The binder covers a patch of an IS110 family transposase from Eggerthellaceae where a loop bearing two aspartates, an arginine and a tyrosine lies near the end of a helix. The surface thus mixes acidic groups with aromatic rings. All structures and binding changes described here come from computer prediction, not from the lab.

Target sequence: MNKVDIAPFEVFCGIDVGKTSNHIVALDRYDDKPLINRKVPQEEAEIRAALEEAGDFGLALVIVDQFGAFGRLVVGVAKSMDIPVAHMSPRRFRQVAETYGEDKFDEKDAYILADASRTTPRNIEFVGNRAESMAEIKVLSSRRDDIVEE

Starting design, a helical minibinder of 84 residues: SFEEQALDLHYQARDQYRDLYQLQKKGKNVTLDDIQQLFDILQVRDELFDMIKKGADPKDIEAKIAELRQMIADLREVLEEIKQ

Here is the predicted structure of the unmutated complex.
């Protein structure tokens, strides 16, 4: 796993992975109001549709709380779309979550994943091989080419 | 407030990103210069937010806001031409 430079990313998709569904919260760089806030079934087409919607607003980064077991589908779909995936460990998540109120609600964990990643990227690491997709190459290259794949 | 103005300009820049991306997907004539113009807007936007966060001189913040507004207006004209 690799350190994440968030400078290229405009959209932060926090995904709280569950057994039968995922909760997806997409935040842009500056607004607290989500672009996306919904429960998405563990189905490739539904996950793809949500991530396509996020990508219409800018270069997206997916952040998951797990990438094995029930997280394999969402990670696989994101990678098939050349969307970079990062992971926030359970320990990091618990530490970060202490700074967000005590209220419990369905989207909270997904919101925290997105919001903490856009504000404090040292909490996340890329998932996958260093020789992976154009998306990793785009993260390492100049920001000026984010819309047009080089 | 400066924060409200910056957020409004962020929405406009975000809308321009989406518009440019959709025009490119439709096969319209989107050039590398057009794409660079958009990314320059995003960079100036980031500078504006950073200046506000750090409490820069209000006159400098106002100048950055004016710069960003002009850049957005310029790209808007380009996008309208591409749509025709």

On the binder's first helix, Leu7, His10 and Tyr11 meet the target loop running from Asp28 to Asp31, and Arg14 forms a salt bridge with target Asp28. Further along that helix, Tyr17, Arg18 and Gln22 cover the target's Asp56 to Gly58. From the second helix, Arg45, Asp46 and Phe49 gather around target Tyr30, with Arg45 also pairing with target Glu10. Each round applies a few swaps to the best design so far, the incumbent, and is judged against it.

## Round 1: Y11H, Y17K, L32Y

With Y11H, Y17K and L32Y, predicted affinity falls. The binder's His11 keeps the hydrogen bond to target Asp31 but loses the tyrosine's packing. Lys17 only grazes target Phe57 and Gly58, where a ring used to rest. Tyr32 gains contact with target Asp145 and Val148, apparently too little to compensate. The starting design remains the incumbent.

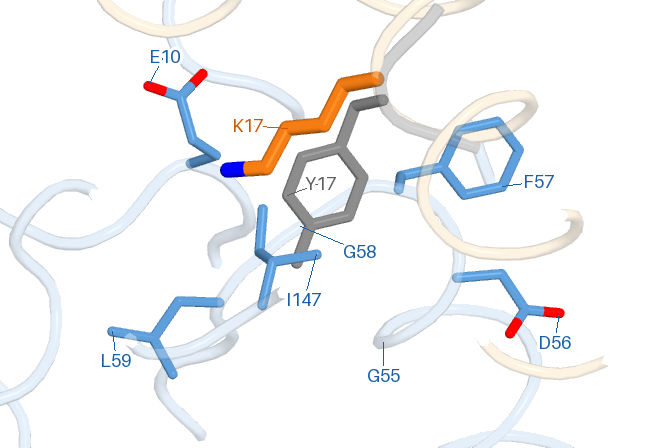
Y17K near target Glu10 and Gly55 to Leu59, with the old side chain in gray, the new one in orange and target residues in blue. The close-ups each come from a single predicted structure, whose polar contacts are dashed; a bond that most other predictions lack is treated as absent in the text.

## Round 2: H10V, I35M

The pair H10V and I35M is strongly disfavored by the calculation. In the incumbent, His10 hydrogen-bonds to target Asp28 and lies against Tyr30, while the binder's Ile35 has no stable contact. Valine is shorter and its side chain cannot hydrogen-bond, making it the likelier cause, though the model finds no reliable placement for this variant.

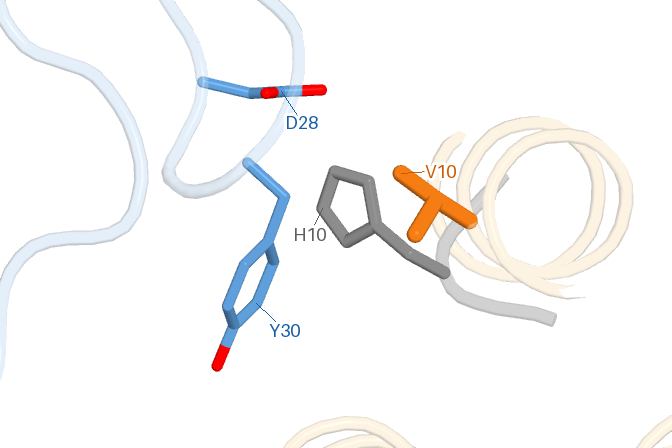
H10V beside target Asp28 and Tyr30.

## Round 3: L7S, Q22Y

L7S and Q22Y make the design less likely to bind, by the model. Serine gives up the leucine's contact with target Tyr30 and Asp31. Tyr22 preserves the hydrogen bond to target Asp56 and adds packing there, and the binder's Gln24 now touches target Arg143. The lost nonpolar cover on the loop may outweigh these gains.

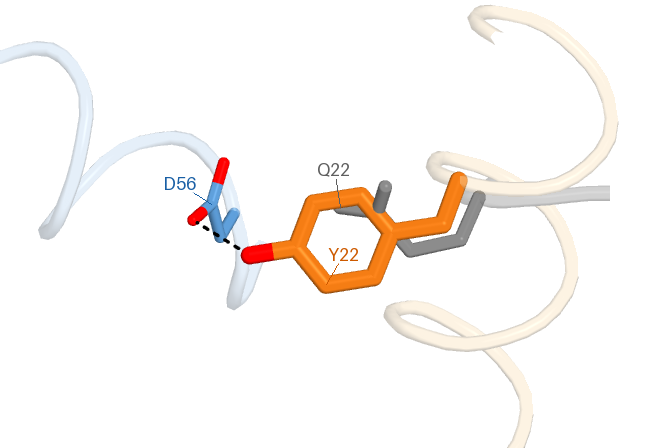
Q22Y next to target Asp56.

## Round 4: F39Q, R45H

Predicted affinity falls sharply with F39Q and R45H, both on the second helix. The incumbent's Phe39 has no lasting contact, whereas Arg45 pairs with target Glu10 and leans on Tyr30. Histidine, shorter and mostly neutral, probably cannot replace that salt bridge, but the modelled complex is too uncertain to show this.

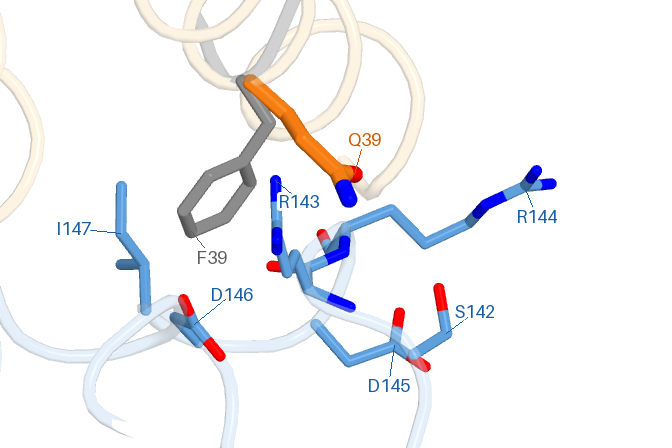
F39Q, with the variant laid onto the earlier design's pose, near target Ser142 to Ile147.

## Round 5: R14L, L20W

Swapping in R14L and L20W leaves a design that the model rates far less likely to bind. No dependable arrangement of the two proteins emerges. Leucine might imitate Arg14's packing against target Leu35 and Phe57, but it has no charge to offer Asp28. A bulky tryptophan in place of the binder's Leu20, which has no regular target partner, may also contribute.

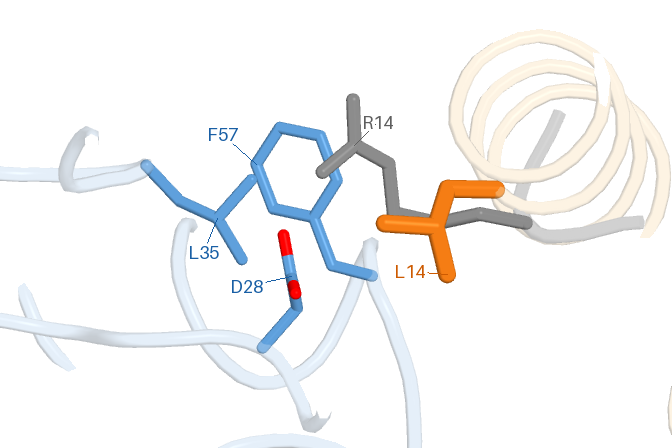
R14L among target Asp28, Leu35 and Phe57.

## Round 6: F39Y, R45M

F39Y with R45M is heavily disfavored by the calculation, and the binder again has no clear placement. Methionine is long and flexible like arginine, but cannot form a salt bridge with target Glu10. This suggests that binder position 45 needs charge as well as reach, although, as in round 4, position 39 changes alongside it.

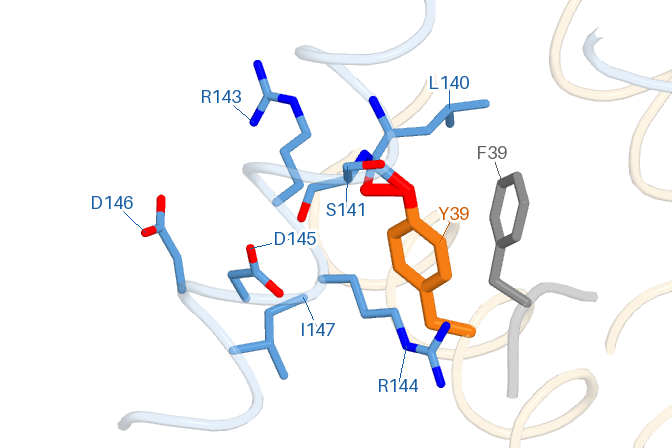
F39Y near target Leu140, Ser141 and Arg143 to Ile147.

## Round 7: Y11R, L42Q

With Y11R and L42Q, predicted affinity rises sharply. Arg11 turns a hydrogen bond with target Asp31 into a salt bridge, and the polar Gln42 settles against target Glu10, which leucine only brushed. Elsewhere, the binder's Arg14 gains a salt bridge to Asp31, while target Asp56 picks up a salt bridge from Lys25 and packing from Tyr17.

A better match to the acidic surface is a reasonable explanation, though neither swap is tested alone. Both are carried forward in the new incumbent.

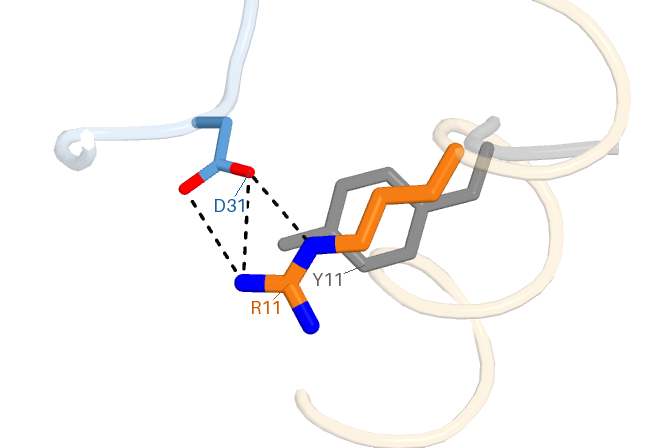
Y11R beside target Asp31.

## Round 8: L7R, Y21L

L7R and Y21L lower the predicted affinity. Arg7 hydrogen-bonds to the backbone of target Tyr30 but loses leucine's packing on the loop. The incumbent's Tyr21 rests on target Asp56, whereas Leu21 hardly reaches it. Even near an acidic loop, an extra positive charge may not make up for a looser fit.

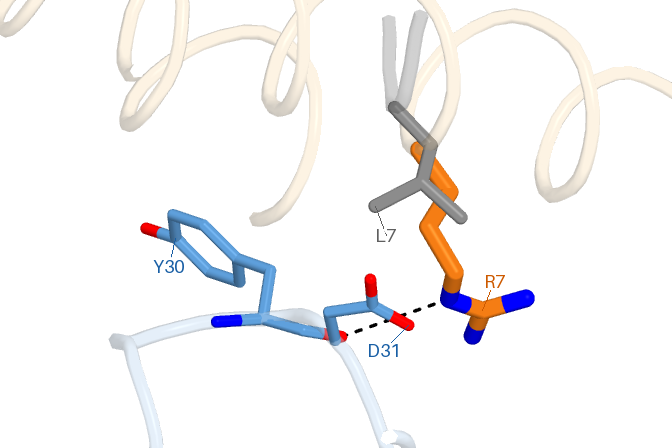
L7R alongside target Tyr30 and Asp31.

## Round 9: H10Q, R45A

Combining H10Q and R45A makes binding much less likely, by the model, which cannot place the variant with confidence. Alanine removes the side chain that pairs with target Glu10. Glutamine could in principle still hydrogen-bond to target Asp28, but lacks histidine's flat ring to set against Tyr30. Either loss could account for the result.

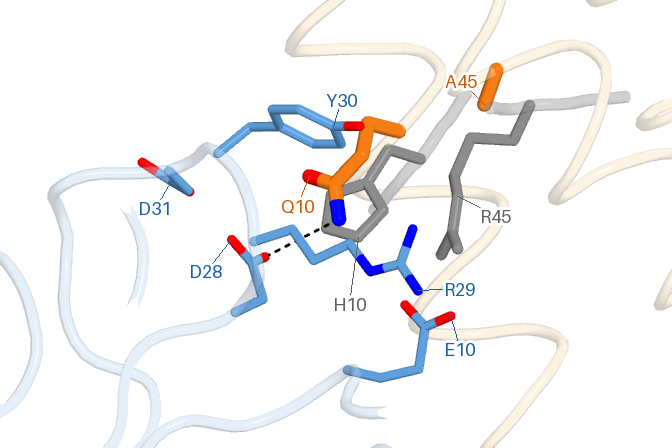
H10Q and R45A with target Glu10 and Asp28 to Asp31.

## Round 10: L7W, R11M

After L7W and R11M, predicted affinity drops steeply. Trp7 still covers target Tyr30 and Asp31, but Met11 loses the salt bridge to Asp31 and finds no other partner. The binder's His10 also stops packing against target Asp28. The missing charge is a plausible cause, though the large tryptophan may disturb the fit as well.

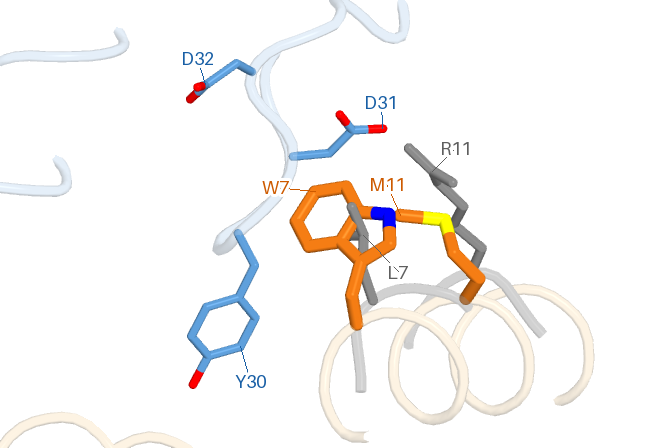
L7W and R11M by target Tyr30, Asp31 and Asp32.

## Round 11: Y21K, L75F, E81A

The set Y21K, L75F and E81A is favored by the calculation, and all three swaps pass into the incumbent. Lys21 lies against target Asp56 as tyrosine did, while Phe75 and Ala81, on the third helix, make no persistent target contact. The binder's Asp46 now sits close to the like-charged target Glu10.

These contacts do not explain the gain. A more positive net charge may suit the acidic patch, but that is an inference.

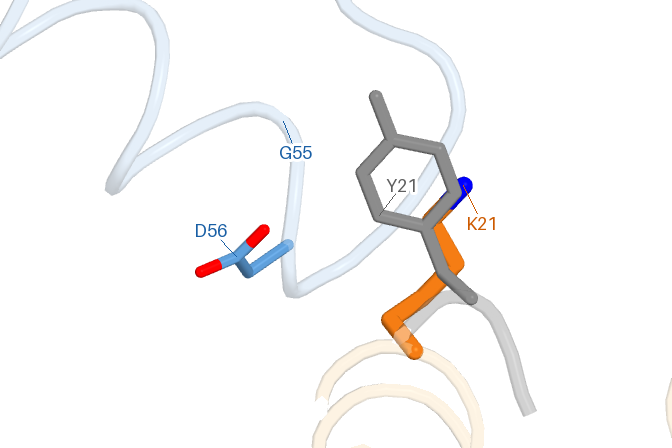
Y21K next to target Gly55 and Asp56.

## Round 12: H10K, R14M

H10K together with R14M brings a large fall in predicted affinity. Met14 retains packing on target Asp28, Leu35 and Phe57, but loses the salt bridges to Asp28 and Asp31. Lys10 takes over those bridges while giving up histidine's contact with target Tyr30. The binder's Asp46 also trades its closeness to target Glu10 for a salt bridge with Arg29.

These exchanges look too even to explain so large a fall. Perhaps it matters which position supplies the charge, and in what shape.

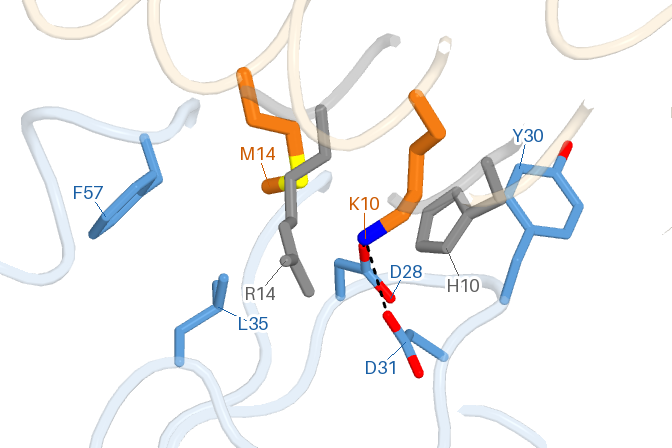
R14M and H10K amid target Asp28, Tyr30, Asp31, Leu35 and Phe57.

## Round 13: R14W, L32Y, R45E

A design carrying R14W, L32Y and R45E is far less likely to bind, by the model, and yields no trustworthy complex. Tryptophan removes the charge that pairs with target Asp28 and Asp31, and Glu45 would be expected to repel target Glu10. The incumbent's Leu32 by now touches target Glu149 and Glu150, so its replacement may matter too.

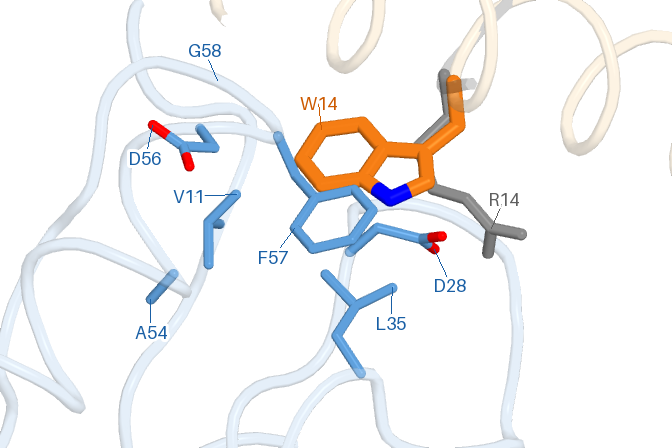
R14W, with the variant laid onto the earlier design's pose, near target Asp28, Leu35, Asp56 and Phe57.

## Round 14: L7F, L32F

L7F and L32F leave predicted affinity essentially unchanged. The binder shifts on the target, with Phe7 keeping contact with target Tyr30 but not Asp31, and Phe32 losing touch with target Glu149 and Glu150. Those lost contacts seem dispensable, unless the shift compensates for them. The incumbent keeps both leucines.

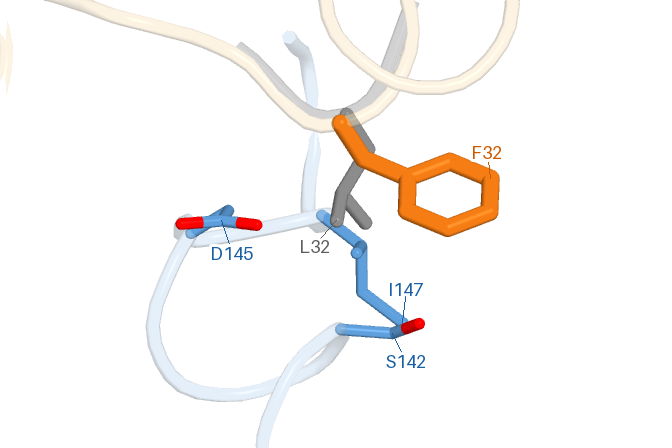
L32F, with the old binder laid onto the new pose, near target Ser142, Asp145 and Ile147.

## Round 15: Y17F, R45K

Y17F and R45K are jointly disfavored by the calculation. Phe17 still covers target Asp56, Phe57 and Gly58. Lys45 keeps the salt bridge to target Glu10 and the contact with Tyr30, and even avoids the like charge of Arg29. The contacts offer no clear reason for the decline, though tyrosine's hydroxyl or arginine's broad, flat tip may matter.

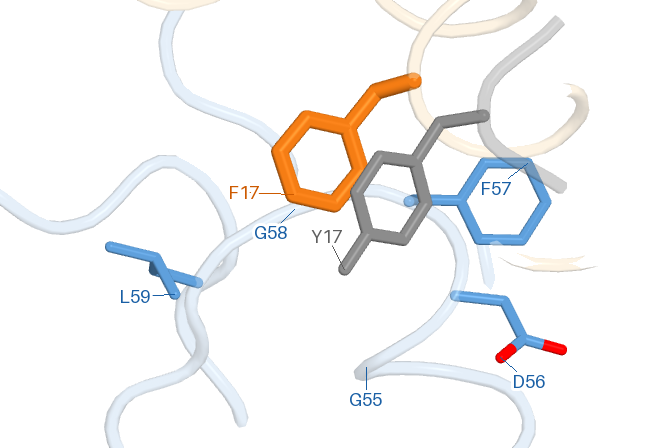
Y17F beside target Gly55 to Leu59.

## Round 16: L7K, R11Q, F49V

With L7K, R11Q and F49V, predicted affinity falls a long way. The binder moves, and neither Lys7 nor Gln11 holds on to the target, so leucine's packing on the loop and the salt bridge from position 11 to target Asp31 both disappear. Val49 still touches target Tyr30, with a smaller side chain. A weakened grip on this loop is the likely explanation.

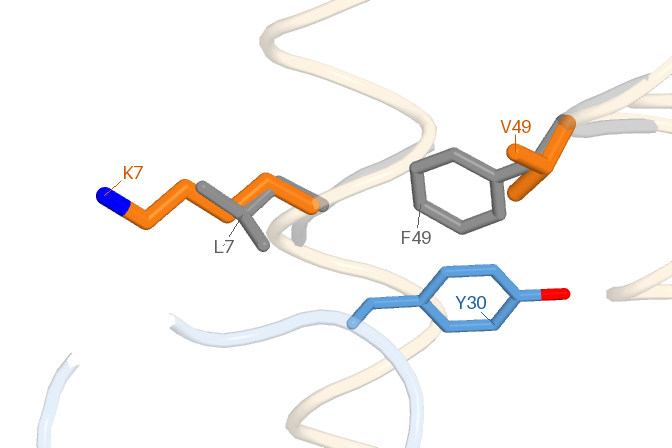
L7K and F49V around target Tyr30, with the old binder laid onto the new pose.

## What the predictions favor

The best design is the incumbent from round 11, carrying Y11R, Y21K, L42Q, L75F and E81A. Its predicted affinity is far above that of the start, and its interface is modelled with confidence.

Final sequence: SFEEQALDLHRQARDQYRDLKQLQKKGKNVTLDDIQQLFDIQQVRDELFDMIKKGADPKDIEAKIAELRQMIADFREVLEAIKQ

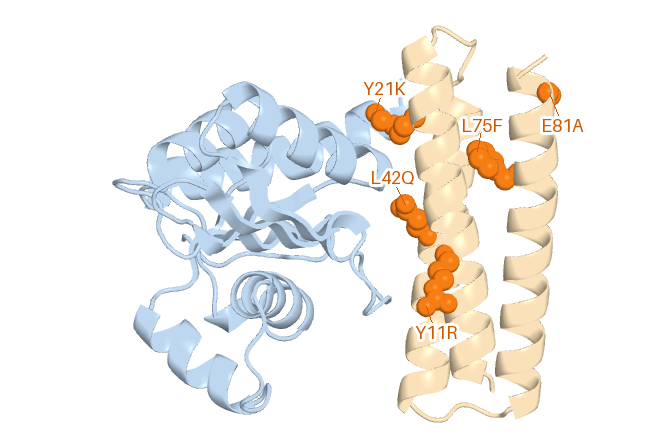
The whole final complex, with the target in pale blue, the binder in pale orange and side chains that differ from the start as orange spheres.

The predictions favor long, positive side chains placed to meet particular target acids: Arg11 at Asp31, Arg14 at Asp28 and Asp31, and Arg45 at Glu10. They also favor His10, which combines a hydrogen bond to target Asp28 with packing on Tyr30. Every variant replacing one of these four binder residues fares worse, although each also carries other swaps.

Around this core, the favored design covers target Tyr30 with the nonpolar Leu7 and Phe49, and phenylalanine appears tolerable at position 7. It sets the polar Gln42 against target Glu10, lays Tyr17 over target Phe57 and Gly58, and surrounds target Asp56 with the basic or polar Arg18, Lys21, Gln22 and Lys25.

The calculations argue against neutralizing, shortening or reversing the charge of the key arginines, putting polar residues at position 7, or trading established packing for an extra charge.